The target was the terminase small subunit.

Target sequence: MGKRRNITLEDYIEETTTNIREDRAIAKSLLMEAISDMKLTDSARRELGPIAAKYVENLQRSNEQLVKLTALLQKQRSQQFGLSADDKEQLYDLLNEDQEDDGG

Starting minibinder sequence: SVEEPREVFADAAEFLEGQRALARRLLQVLEARGGSPRAPRLIEALRAFLARPRRPPRELIIEQLAESEEEEEEEEEE

Here is the predicted structure of the unmutated complex.
């Protein structure tokens, strides 16, 4: 089956949520391994400590992003209809921010 | 409280890109250090993470918007 599939707003939310969840799992695993390395030598602690701190920060931020994505999903499901015209306009504005004017 | 979809996806894209940058920096540190019993496993995990393909949310949104416009035109015709 090589045909294109319809992609819904729910599909976008799910893909984004999956990417964040996978990154969280990897970050948690990497953090645990980095902590184990830091216990072995002072050199490892100095080099890995700042990176471990950034991973902790990112895990906390990812919680906020998952809450926001869940709220979008609840909004989509509770209305039983797809993307509204107003929502489309907002998404078009996001896309147009990346476009440059034609050489005018 | 629910935020606009545009802001939610932009924040997610920034986070995902930041994670890749951090993973690259960690990989550089581990490759330069050497010697840790856990480093080969961690290096392998980092390389696998960095090799994973990922579609940007913006491209998916463009595809959905284009399909919705086609459906509206067909409905409006006759």

All structures and changes in binding described here were computational predictions, and none was confirmed by measurement.

## Design 1: R25E/L26H

With R25E/L26H in helix 1 of the starting binder, the modelled interface improved greatly. R25 had only grazed target I51, whereas E25 formed a salt bridge with target K54. H26 retained the leucine's contact with target I51 and added packing and a hydrogen bond to target Y55. Both charge complementarity and the polar ring plausibly helped, although their effects were not separated. This design became the parent.

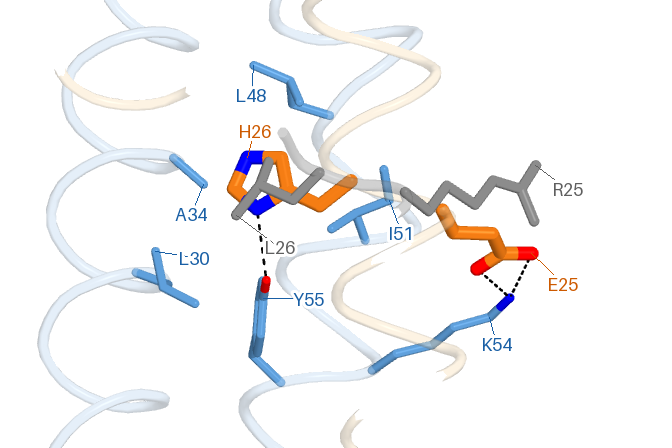
L26H and R25E near target I51, K54 and Y55, with old side chains in gray, new ones in orange and target residues in blue. Throughout, dashed lines are the polar contacts of just the one model drawn; the text goes by what most predictions agree on, which may be fewer bonds.

## Design 2: D11N/L42R

D11N in helix 1 and L42R in helix 2 left predicted affinity about the same. The neutral N11 gave up the aspartate's salt bridge to target K68, while R42 stayed against target E33 and gained a salt bridge to target D37. One ion pair may have offset the other. The parent was retained.

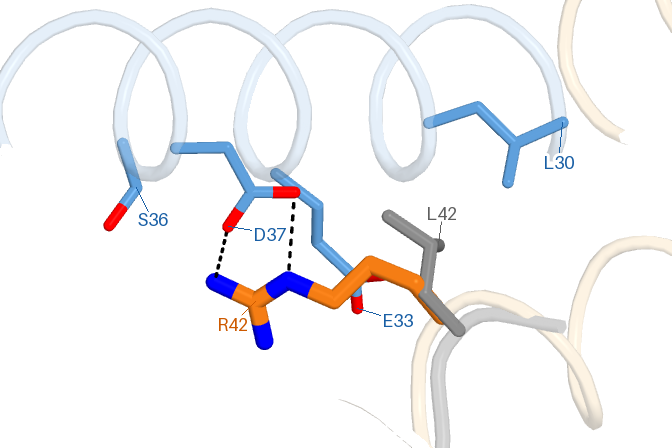
L42R beside target L30, E33, S36 and D37.

## Design 3: D11E/E74D

The modelled interface was essentially unchanged by D11E/E74D. Both substitutions conserved charge: E11 preserved the salt bridge to target K68, and position 74 in helix 3 had no stable target contact before or after. Neither was carried forward.

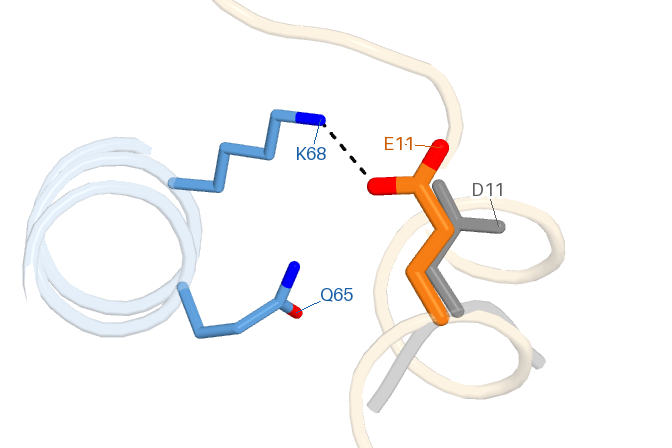
D11E with target Q65 and K68.

## Design 4: F9V/H26L

Predicted affinity was lower with F9V/H26L, both in helix 1. F9 had nestled among target L9, Y12, I13, T16 and L69, of which the smaller valine reached only Y12. L26 still contacted target I51 and Y55 but could not form the hydrogen bond. The binder shifted, and its V2 lost contact with target A71, L72 and K75. Either substitution could have contributed, and both were discarded.

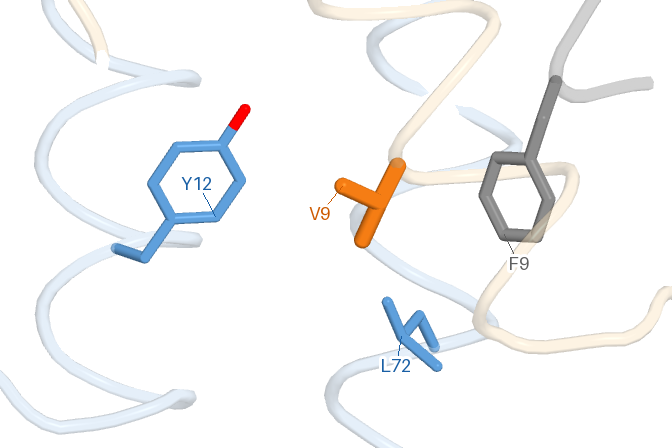
F9V near target Y12 and L72, with the old binder superimposed on the new pose.

## Design 5: L22I/L42V

L22I in helix 1, combined with L42V in helix 2, gave higher predicted affinity. I22 kept the leucine's contacts with target K54 and Y55 and also reached target N58, while V42 remained against target E33. Elsewhere, binder H26 gained contact with target L30, and binder F15 lost contact with target R61. The β-branched side chains may have fitted better, but neither could be credited alone. This design became the parent.

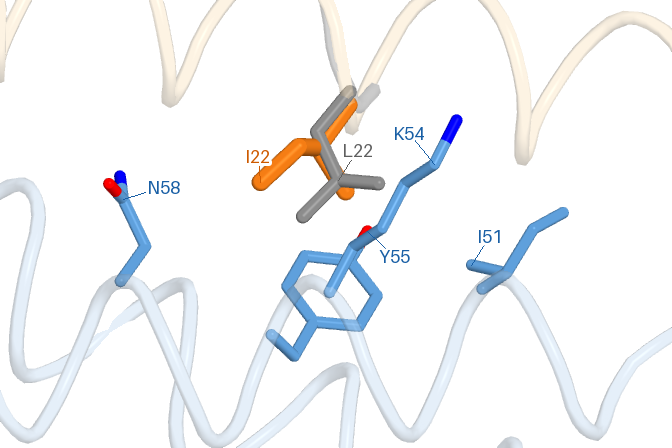
L22I among target I51, K54, Y55 and N58.

## Design 6: D11G/F15V

The modelled interface improved when helix 1 received D11G/F15V. G11 gave up the salt bridge to target K68. V15 kept the phenylalanine's contacts with target I20 and S62, added target R61 and Q65, and made a backbone hydrogen bond to target N58. Binder Q19 also gained packing against target D23 and A27. Reduced bulk may have let the helix settle closer, outweighing the lost ion pair. Both substitutions entered the parent.

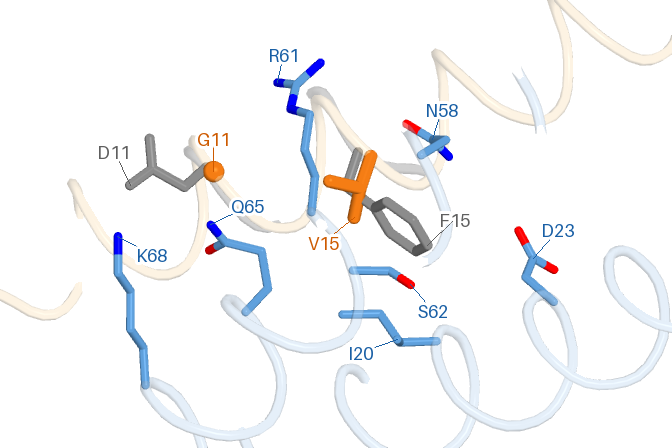
F15V and D11G with target I20, N58, R61, S62, Q65 and K68.

## Design 7: F49S/Q64R

With F49S in helix 2 and Q64R in helix 3, the modelled interface deteriorated. The F49 ring had rested against target D23 and I26, whereas the small, polar serine only brushed I26. R64 contacted target Y12 as the glutamine had, so lost aromatic packing seemed the likelier cause. The parent was kept.

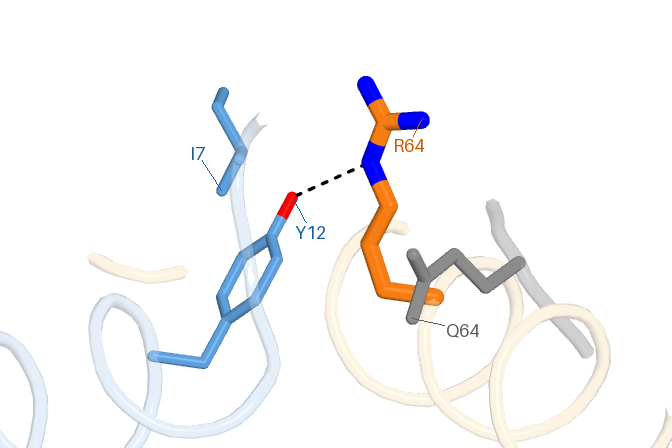
Q64R beside target I7 and Y12.

## Design 8: P5T/F9L

P5T/F9L, early in helix 1, lowered predicted affinity. P5 had contacted target L9 and L72, and threonine kept only the latter. Leucine at binder position 9 retained just target T16 from the phenylalanine's largely hydrophobic pocket. The pose moved, and binder V15 separated from target I20 and Q65. This end of the helix may therefore help to position the rest. Neither substitution was kept.

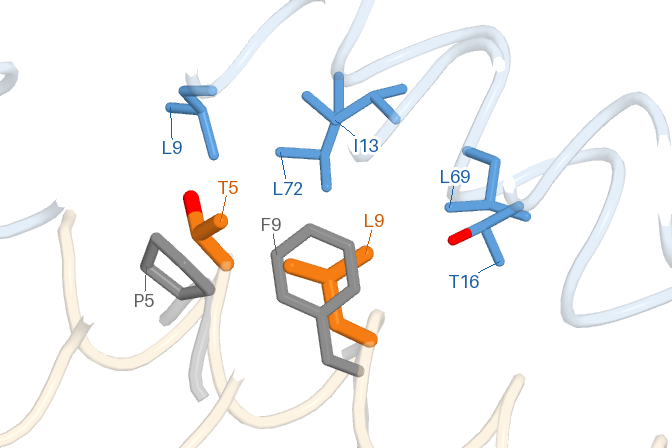
F9L and P5T near target L9, I13, T16, L69 and L72, with the old binder overlaid on the new pose.

## Design 9: G11D/H26L

G11D/H26L restored two starting residues in helix 1, and predicted affinity was lower. D11 recovered the salt bridge to target K68, but L26 left target I51 and Y55 for target L30, L31 and A34. The histidine's hydrogen bond disappeared, as did those from binder A12 to target Q65 and from binder Q19 to the backbone of target D23. The new contacts apparently did not compensate, and the parent stood.

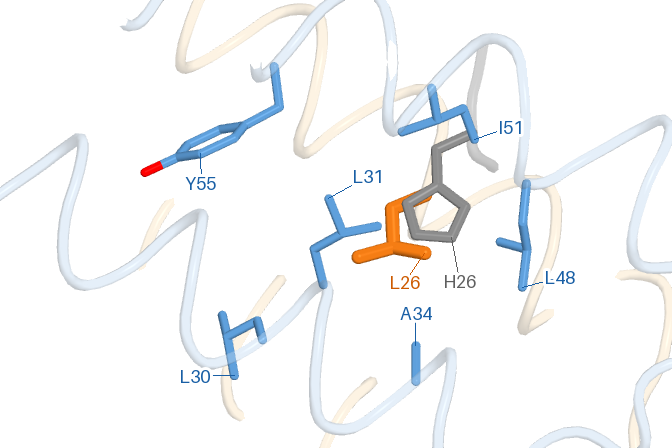
H26L among target L30, L31, A34, I51 and Y55.

## Design 10: Q19M/P56A

Q19M/P56A made no appreciable difference to predicted affinity. In helix 1, M19 kept contact with target A27 but exchanged the glutamine's packing and hydrogen bond at target D23 for packing against target Y55 and N58, apparently an even trade. Loop position 56 only skimmed target E15 as either residue. The parent was unchanged.

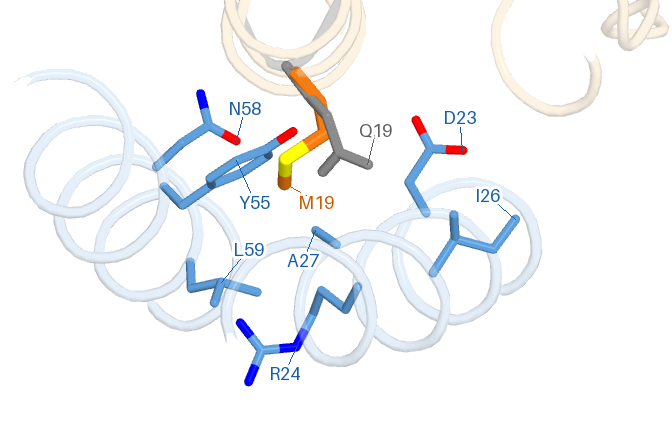
Q19M with target D23, A27, Y55 and N58.

## Design 11: Q19M/Q64R

The modelled interface held about level with Q19M/Q64R. M19 again traded target D23 for target Y55 and N58. In helix 3, R64 lost the glutamine's contact with target Y12 and found no stable replacement, suggesting that this contact mattered little. The pair was not adopted.

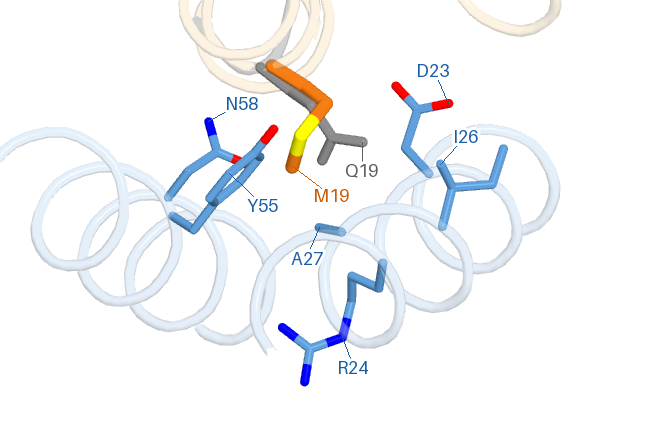
Q19M amid target D23, R24, I26, A27, Y55 and N58.

## Design 12: A45Q/Q64R

For A45Q/Q64R, predicted affinity was similar to the parent's. A45 in helix 2 had scarcely reached target L30, whereas the longer glutamine lay against it and hydrogen-bonded to target S29. R64 loosened the contact with target Y12 and only grazed target I7. The new hydrogen bond may have done little more than replace bonds to water. Neither substitution was retained.

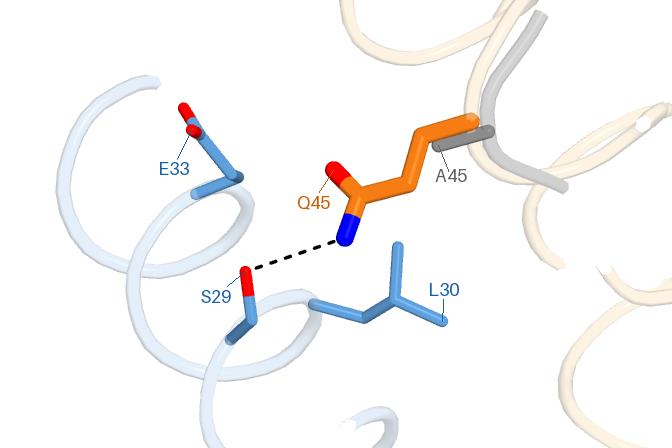
A45Q near target S29, L30 and E33.

## Design 13: P57Q/Q64R

P57Q/Q64R, both in helix 3, left the modelled interface about as favorable as before. Q57 hydrogen-bonded to target N19, where proline had made no lasting contact, and R64 lay against target I7 as well as Y12. The added contacts brought no evident benefit, and the parent was kept. The repeated tolerance of Q64R further implicated F49S in design 7.

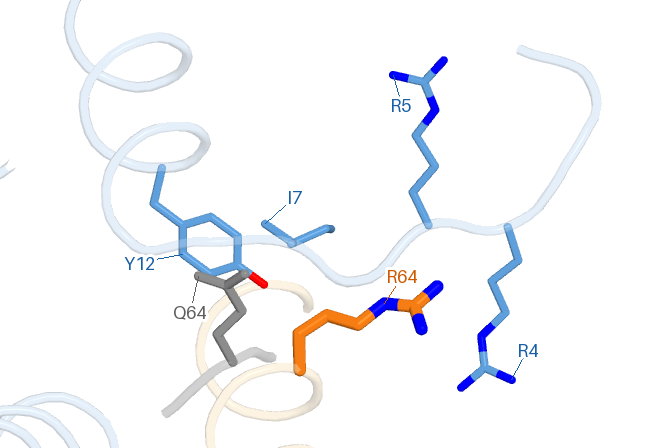
Q64R with target R4, R5, I7 and Y12, with the old binder superimposed on the new pose.

## Design 14: E25Y/P57K

Predicted affinity changed little with E25Y/P57K. Y25 exchanged the salt bridge to target K54 for packing against target I51, binder V29 lost contact with target L48, and K57, like the proline, had no stable partner. The salt bridge thus appeared replaceable, at least by aromatic packing. The parent remained in place.

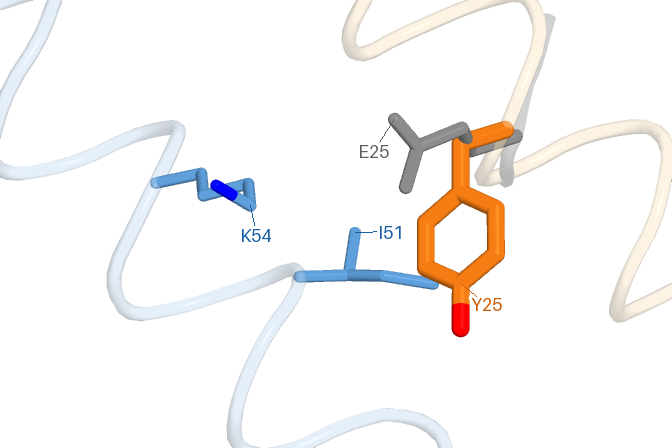
E25Y beside target I51 and K54.

## Design 15: F9L/L46D

The modelled interface deteriorated with F9L/L46D. Leucine at binder position 9 again kept only target T16 from the phenylalanine's pocket. In helix 2, D46 still contacted target L30, but set a charge against a hydrophobic side chain that leucine had matched. Both an underfilled pocket and the cost of desolvating a carboxylate were plausible causes. The pair was discarded.

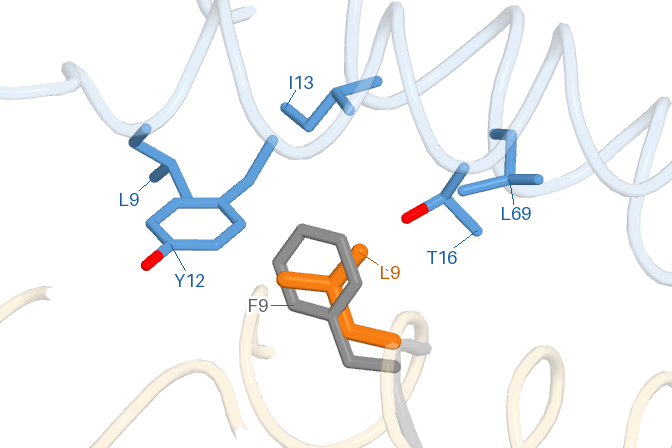
F9L among target L9, Y12, I13, T16 and L69.

## Design 16: P5W/G11Y

P5W/G11Y in helix 1 gave much lower predicted affinity. W5 added target I13 and L73 to the proline's contacts, and Y11 leaned on target Q65, which glycine had hardly reached. Despite further gains, including a salt bridge from binder E4 to target K75, binder V8 lost target K68, binder F9 lost target L69, and binder A12 lost its backbone hydrogen bond to target Q65. The bulky rings may have disturbed the seating of the helix. Neither was kept.

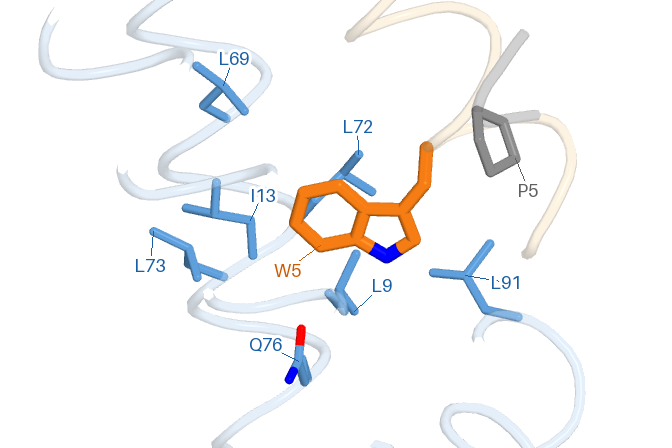
P5W near target L9, I13, L69, L72 and L73.

## Design 17: G18A/P56E

G18A/P56E had little net effect on the modelled interface. In helix 1, A18 remained at the fringe of target N58 and also skimmed target R61. E56 lost the proline's marginal contact with target E15, while binder P57 gained contact with target Y12. Both substituted positions seemed peripheral, and the parent was retained.

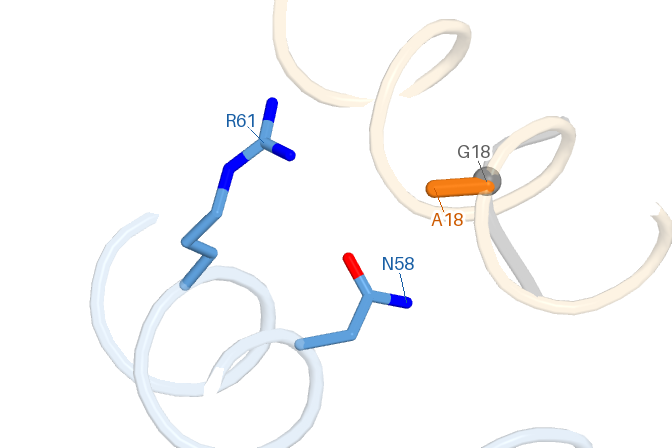
G18A with target N58 and R61.

## Design 18: E3D/P56V

With the loop substitutions E3D/P56V, predicted affinity stayed about the same. The shorter D3 lost the glutamate's packing against target K68 but kept the salt bridge, which may have sufficed. V56 brushed target N19 instead of target E15. Neither substitution was carried forward.

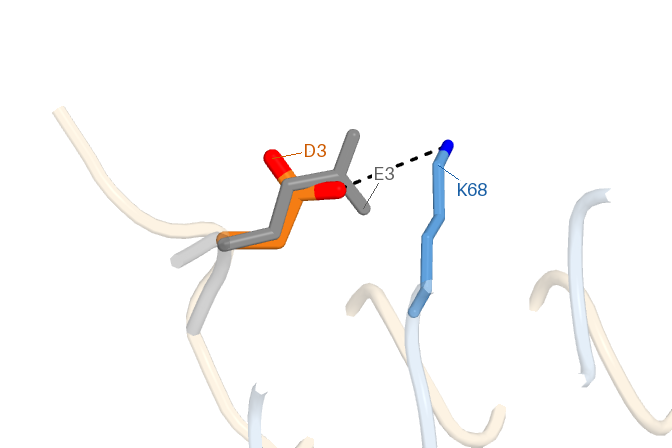
E3D beside target K68.

## Final design and predicted preferences

Design 6 was the best overall. It carried D11G/F15V/L22I/R25E/L26H/L42V, its predicted affinity was much higher than that of the starting binder, and its interface was modelled with confidence.

Final sequence: SVEEPREVFAGAAEVLEGQRAIAREHLQVLEARGGSPRAPRVIEALRAFLARPRRPPRELIIEQLAESEEEEEEEEEE

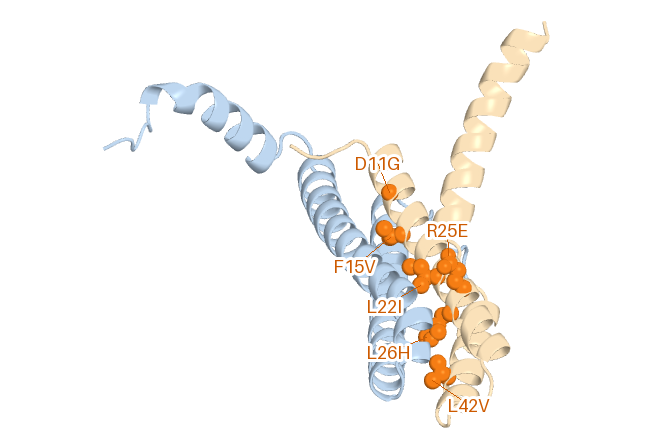
The whole final complex, with the target in pale blue, the binder in pale orange and side chains that differ from the start as orange spheres.

The predictions favored a closely seated helix 1 as the core of the interface. Binder F9 filled the pocket formed by target L9, Y12, I13, T16 and L69, supported by the compact, nonpolar binder residues P5 and V8. Further along the binder, the preferred combination was glycine at 11, valine at 15, isoleucine at 22 and histidine at 26, whose ring both packed against and hydrogen-bonded to target Y55. Because substitutions came in pairs, these individual preferences remained inferences.

In helix 2, the predictions favored hydrophobic L46 against target L30 and aromatic F49 against target D23 and I26. Complementary charges surrounded this core: binder E3, E14 and E25 paired with target K68, R61 and K54, respectively, and binder arginines met target E15, E22, E33, D37 and E47. Binder positions 3, 18, 19, 25, 45, 56, 57 and 64 tolerated the alternatives tried on the final parent without a clear gain.

The changes to avoid, judging from the pairs with lower predicted affinity, were smaller aliphatic residues at binder position 9, leucine at 26, a charge at 46, loss of the ring at 49, and bulky aromatics at 5 and 11 together.